# An antibody Fv against Cenarchaeum symbiosum TATA-box-binding protein

The surface covered by the binder is a stretch of beta sheet on the TATA-box-binding protein of Cenarchaeum symbiosum, together with adjoining loops and helices. The binder is an antibody Fv with heavy (HC) and light (LC) variable domains, numbered sequentially along each chain. All structures and binding effects here are computed, and none comes from an experiment.

Target: MLDPRTRPRVVNVVSTSDLVQRVSAKKMAAMPCCMYDEAVYGGRCGYIKTPGMQGRVTVFISGKMISVGARSVRASFGQLHEARLHLVRNGAAGDCKIRPVVRNIVATVDAGRNVPIDRISSRMPGAVYDPGSFPGMILKGLDSCSFLVFASGKMVIAGAKSPDELRRSSFDLLTRLNNAGA

Starting binder: VH: EVQLVESGGGLVKPGGSLRLSCAASGFTFSSYWMHWVRQAPGKGLEWVGEIIPIFGYTNYNEKFKSRFTISLDNSKNTLYLQMGSLRAEDTAVYYCARYYYGSGSYYFDYWGQGTTVTVSS VL: DIVMTQSPDSLAVSLGERATISCKASQSVDYSGDSYMNWYQQKPGQPPKLLIYAASDLESGIPARFSGSGSGTDFTLTISSLEPEDFATYYCQQSHEDPFTFGQGTKLEIK

Structure prediction before any mutation:
Amino acid sequence: MLDPRTRPRVVNVVSTSDLVQRVSAKKMAAMPCCMYDEAVYGGRCGYIKTPGMQGRVTVFISGKMISVGARSVRASFGQLHEARLHLVRNGAAGDCKIRPVVRNIVATVDAGRNVPIDRISSRMPGAVYDPGSFPGMILKGLDSCSFLVFASGKMVIAGAKSPDELRRSSFDLLTRLNNAGA
Amino acid sequence: EVQLVESGGGLVKPGGSLRLSCAASGFTFSSYWMHWVRQAPGKGLEWVGEIIPIFGYTNYNEKFKSRFTISLDNSKNTLYLQMGSLRAEDTAVYYCARYYYGSGSYYFDYWGQGTTVTVSS
Amino acid sequence: DIVMTQSPDSLAVSLGERATISCKASQSVDYSGDSYMNWYQQKPGQPPKLLIYAASDLESGIPARFSGSGSGTDFTLTISSLEPEDFATYYCQQSHEDPFTFGQGTKLEIK
């Protein structure tokens, strides 16, 4: 029996916010820690990575921002706030406040043992398992979460929008695997 | 609010290629299974395949697997269908659709308006 | 592949009357007490619209005159009192296993 209370480890958080103003492409092209190239993505965005960021922030000319690569919600929101400050300090945007929103949490779960995905996949509705194409079993979960399960017992949970939703999804995944004979 | 907008349809000769796009907004693109479904003129609906954006894993109706490729660009929240070796029977409206798991079932909760592909000499 | 067969292919019904559409799967679409069966409505020039999921659960915003029933291989969509906006084509769809498949459609026409 897998332990349904095994804590997932967060490996990526996607969050967004809106500066509610246009961002200067010219200023982004000139500022430090920012990659902007008019030939990339039609010149519609730049990428900010300062030394303190775990990941990076994509900044659109429209003022929308996407934070990726942070390993916690706090760090993901911190990246958006740091990107806003960086844009303001370099004159690419006017001073403003932002309200970050979590869009996706990706986490891992390790069962600590092998999982017999070749035997149980037929007993799990919506499971996709084709080892000739991909070695893992793919499941749809609750509340838009998705699961990836490997025979090694390593697992990935994606699509959670909060830490609480992530915990529920992890519990759901491990419970379903147990019920299928894991 | 959820929006799915297909584009890239048009007239193409048999044996030709075409890439369809589906721009998604109003939801977390990486969290959902995204699908292509087609409908030939005067005919029913036919499932083409799916992708989960966060993992990039694709799965196809075997009928199309050798000729069609589903891909995505997470930075643009855009789903693609690359169609090759097109035939007259591929003439259809092509829809992208969002798929949702809830209450022990799977269903398509949002559909785009579709883009028309016509394969003709 | 699971073949979904609807009957009838077309149906003519008067306003205010009851319509019943049947869908039969070539094998069970049930798992753990849930039916992986959905119903969609499609009007000309429009994409499909979800009506019913899990055989009998009404989607948000769908009028209560629509209902679904059945399990296993035999399913029914019922419209209790037809309104003018209900004249459309209806599709059942299974999501139990790949490839996902649709019924051939039932065209509901004014009598």

Each step modifies the parent, meaning the best design so far. The starting binder has no reliable modelled position on the target.

## 1. HC position 33

Here, changing HC tryptophan 33 to tyrosine leaves predicted binding just as poor. The replacement puts a smaller aromatic ring in CDR-H1, but neither version docks convincingly, so there are no contacts to compare. Trp33 stays.

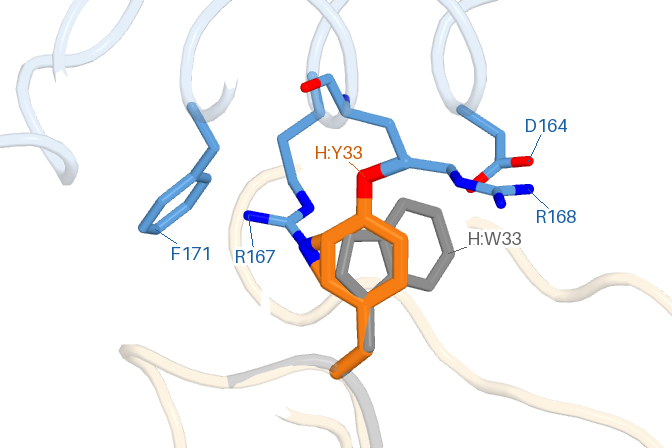
HC tryptophan 33 (gray) to tyrosine (orange) is shown with target Asp164, Arg167, Arg168 and Phe171 (blue), with the parent overlaid on the new pose. Here and below, any dashes link polar atoms that lie close in one sampled model; only those that persist from model to model count as bonds in the text.

## 2. HC positions 30, 57 and 59

The binder with HC serine 30 to aspartate, tyrosine 57 to arginine and asparagine 59 to lysine is predicted to be as weak as the parent. With one new negative charge in CDR-H1 and two positive charges in CDR-H2, its placement remains uncertain. The set is dropped.

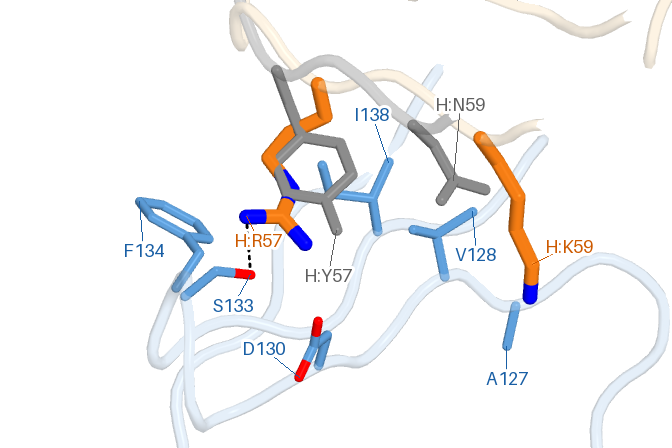
HC tyrosine 57 to arginine and asparagine 59 to lysine are shown with target Val128, Asp130, Phe134 and Ile138.

## 3. HC positions 57 and 59

Changing HC tyrosine 57 to histidine and asparagine 59 to lysine is computed to be strongly affinity-enhancing. A well-defined complex appears. In CDR-H2, His57 rests against Ile138 on the target's sheet, while Lys59 only grazes target Val128. This step alone cannot divide the credit, and both replacements enter the new parent.

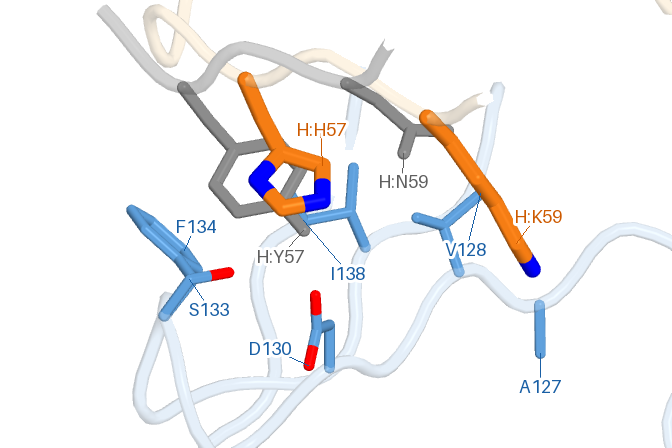
HC tyrosine 57 to histidine and asparagine 59 to lysine are shown with target Val128, Asp130, Phe134 and Ile138.

## 4. HC positions 31 and 103

For HC serine 31 to threonine and serine 103 to proline, the predicted effect on binding is highly unfavorable. In the parent, HC Ser31 hydrogen-bonds to target Lys161, and Ser103 in CDR-H3 makes no lasting contact. The variant no longer docks reliably and is dropped. Proline restricts the backbone and may distort CDR-H3, though this step does not separate the two changes.

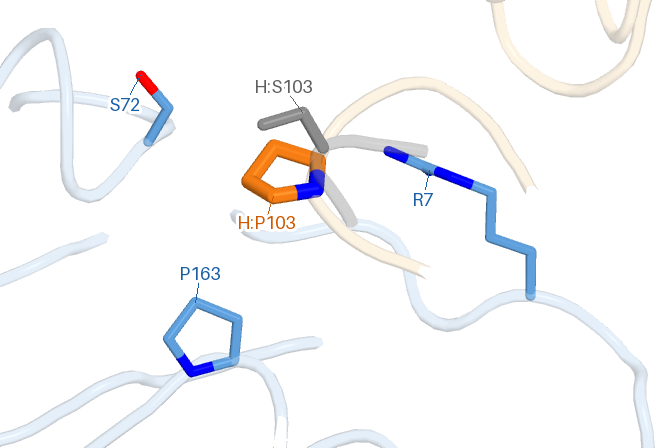
HC serine 103 to proline is shown with target Arg7, Ser72 and Pro163, with the parent overlaid on the new pose.

## 5. HC positions 55 and 59

After HC phenylalanine 55 to tryptophan and lysine 59 to asparagine, the binder is expected to hold the target far more loosely than the parent does. HC Phe55 had nestled against target Ile138, Ser146, Phe147, Leu148 and Ala158, a largely hydrophobic patch of sheet. The variant has no dependable placement. Tryptophan may be too bulky, or HC Lys59 may matter more than its marginal contact suggests. The parent stays.

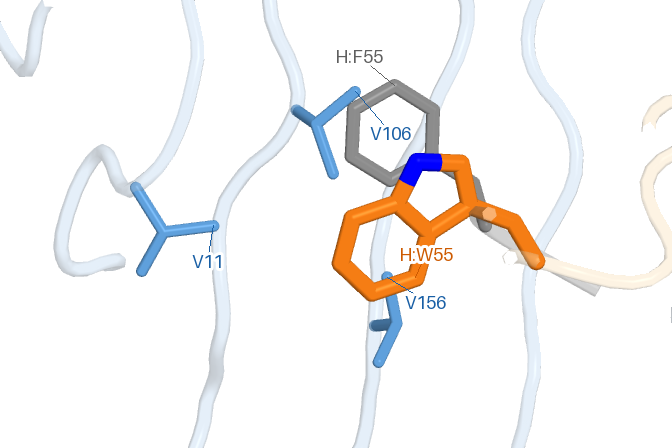
HC phenylalanine 55 to tryptophan is shown with target Val11, Val106 and Val156, with the parent overlaid on the new pose.

## 6. HC position 31

Here HC serine 31 to threonine keeps predicted binding about steady. The hydrogen bond to target Lys161 gives way to packing against Asn104, Gly159 and Lys161. Other contacts shift too, including a new hydrogen bond from HC Tyr100 to the backbone of target Asp143. Gains and losses appear to cancel, and the parent stays. Since threonine alone is tolerated, proline is the likely cause of the loss in step 4.

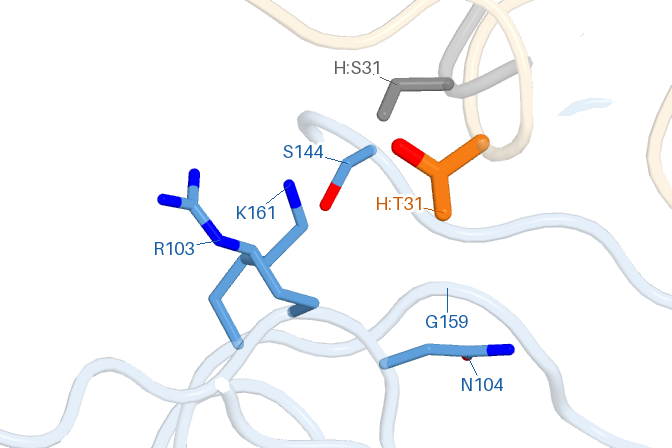
HC serine 31 to threonine is shown with target Asn104, Ser144, Gly159 and Lys161.

## 7. HC position 57

Returning HC histidine 57 to tyrosine is modelled as affinity-enhancing. Histidine met only target Ile138, whereas tyrosine also reaches loop residues Val128, Asp130 and Phe134. The larger side chain probably bridges sheet and loop better, even though HC Ile52 loses contact with target Val128.

This new parent differs from the start only by HC Lys59. That lysine is therefore enough to give a well-defined modelled complex, which its slight contact does not explain.

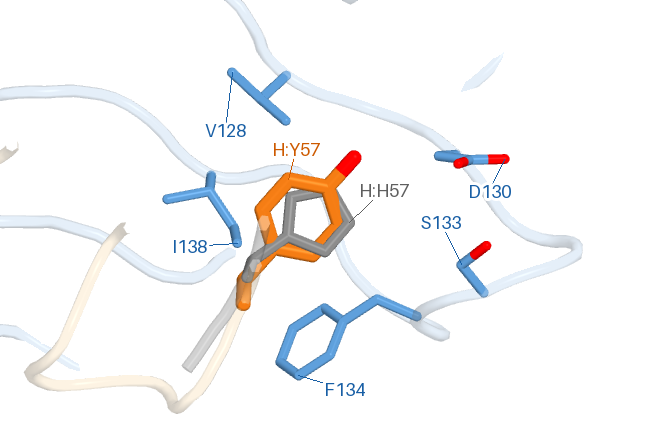
HC histidine 57 to tyrosine is shown with target Val128, Asp130, Phe134 and Ile138.

## 8. HC positions 30 and 100

With HC serine 30 to aspartate and tyrosine 100 to serine, the binder is predicted to be slightly stronger than the parent. Position 30 has no stable contact either way, and position 100 in CDR-H3 gives up a faint touch on target Asp143. HC Phe55 also loses target Ala158, and HC Tyr57 loses target Phe134. The contacts do not explain the small gain. Both replacements are kept.

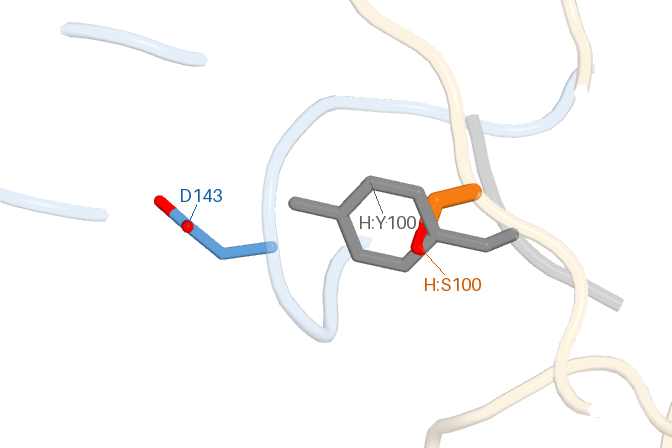
HC tyrosine 100 to serine is shown with target Asp143.

## 9. HC positions 30, 31, 100 and 110

Together, HC aspartate 30 to asparagine, serine 31 to threonine, serine 100 to threonine and tyrosine 110 to histidine have a favorable computed effect on binding. HC Thr31 retains the hydrogen bond to target Lys161 and leans on Gly159 instead of Ser144. HC Thr100 brushes target Lys140, while positions 30 and 110 still make no persistent contact. No single replacement can be credited, and all four carry forward.

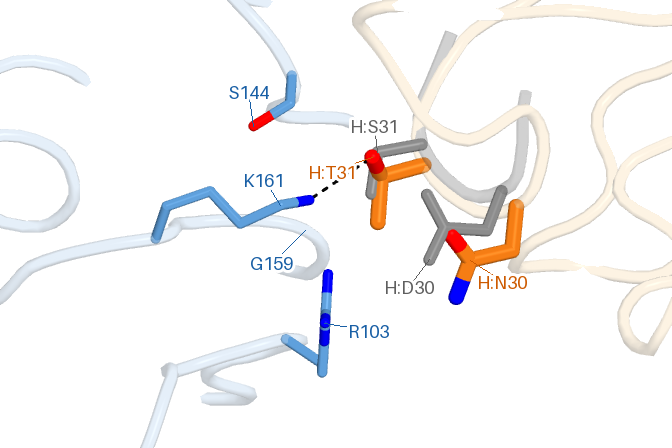
HC serine 31 to threonine and aspartate 30 to asparagine are shown with target Arg103, Ser144, Gly159 and Lys161.

## 10. HC position 30 and LC position 36

After HC asparagine 30 to serine and LC tyrosine 36 to tryptophan, the binder is expected to hold on about as tightly as the parent. Neither residue at HC 30 engages the target. Either ring in CDR-L1 lies against target Pro125, but in the variant HC Tyr106 and LC His96 stop packing against that proline. The larger ring seems to bring no net benefit, and the parent stays.

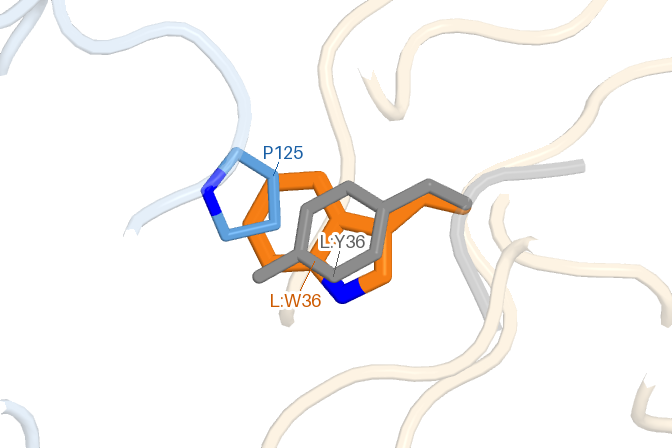
LC tyrosine 36 to tryptophan is shown with target Pro125.

## 11. HC positions 30 and 106

Here HC asparagine 30 to serine and tyrosine 106 to tryptophan sharply lower predicted binding. Tyr106 in CDR-H3 hydrogen-bonds to target Arg176 and the Pro125 backbone. Tryptophan preserves the packing against target Pro125, Gly126 and Lys140 but makes neither bond, and HC Phe55 loses contact with target Phe134. Since Ser30 was tolerated in step 10, the missing tyrosine hydroxyl is the likely cause. Neither change is kept.

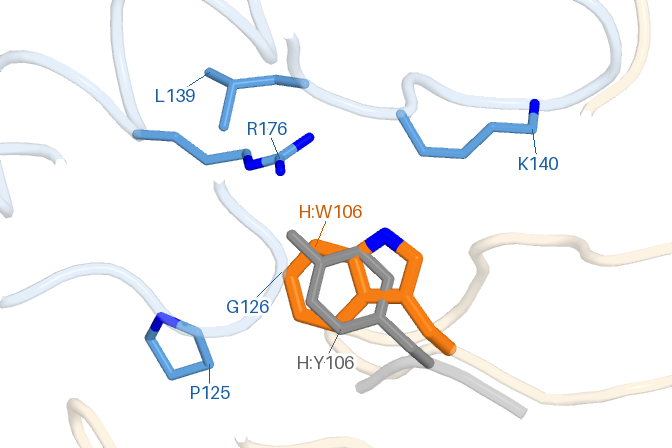
HC tyrosine 106 to tryptophan is shown with target Pro125, Gly126, Lys140 and Arg176.

## 12. HC positions 30 and 102

The binder with HC asparagine 30 to serine and glycine 102 to proline is modelled as weaker than the parent. Position 30 remains unengaged, and both residues at 102 just skim target Leu142. LC His96 even gains a backbone hydrogen bond with target Gly126, so contacts do not explain the loss. CDR-H3 may need glycine's backbone freedom. The parent stays.

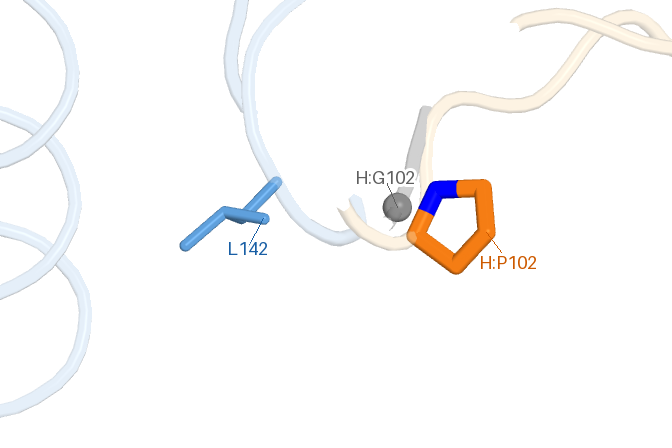
HC glycine 102 to proline is shown with target Leu142.

## 13. HC position 30 and LC position 31

Pairing HC asparagine 30 to serine with LC tyrosine 31 to phenylalanine is predicted to be slightly affinity-reducing. The CDR-L1 ring still meets target Arg123, Met124 and Pro125 and adds Ala180, while HC 30 stays uninvolved. The hydroxyl may suit this partly polar edge, although no lost contact shows it. The pair is dropped.

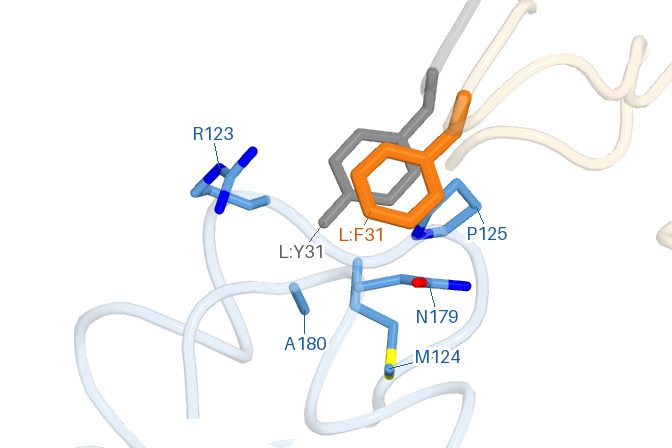
LC tyrosine 31 to phenylalanine is shown with target Arg123, Met124, Pro125 and Ala180.

## 14. HC position 30 and LC position 100

For HC asparagine 30 to serine and LC phenylalanine 100 to tyrosine, the computed effect on binding is essentially null. Neither position holds a contact before or after, so the hydroxyl added in CDR-L3 apparently finds no target partner. The parent stays.

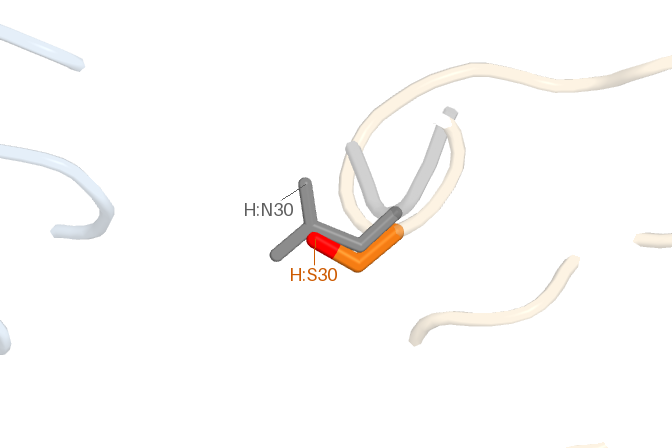
HC asparagine 30 to serine is shown, with no target residue near enough to draw.

## What the target wants from a binder

The best design comes from step 9 and is predicted to bind far better than the start. It carries HC Asn30, Thr31, Lys59, Thr100 and His110.

Final binder: VH: EVQLVESGGGLVKPGGSLRLSCAASGFTFNTYWMHWVRQAPGKGLEWVGEIIPIFGYTKYNEKFKSRFTISLDNSKNTLYLQMGSLRAEDTAVYYCARYTYGSGSYYFDHWGQGTTVTVSS VL: DIVMTQSPDSLAVSLGERATISCKASQSVDYSGDSYMNWYQQKPGQPPKLLIYAASDLESGIPARFSGSGSGTDFTLTISSLEPEDFATYYCQQSHEDPFTFGQGTKLEIK

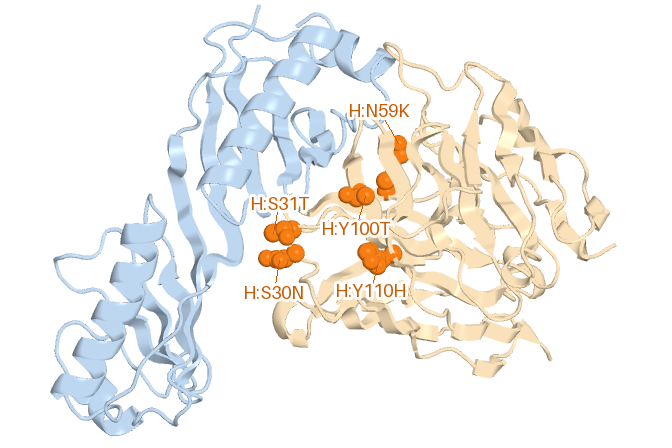
The final complex shows the target in pale blue, the binder in pale orange and side chains that differ from the start as orange spheres.

The predictions favor aromatic and hydrophobic side chains over the target's sheet. HC Trp33, Ile52, Ile54 and Phe55 cover the area around target Ile138, Leu148 and Ala158, and HC Tyr101 lies along target residues 140 to 142. Tyrosine is preferred to histidine at HC 57, and lysine to asparagine at HC 59.

At the edges, they favor a small hydroxyl-bearing residue at HC 31 beside target Lys161, and tyrosine at HC 106 to hydrogen-bond with target Arg176 and the Pro125 backbone. LC Tyr31, Tyr36 and His96 gather around that proline, with tryptophan tolerated at LC 36.

The predictions argue against proline at HC 102 or 103 and tryptophan at HC 106. They are less clear about tryptophan at HC 55 and arginine at HC 57, which appear only in poor variants alongside other changes.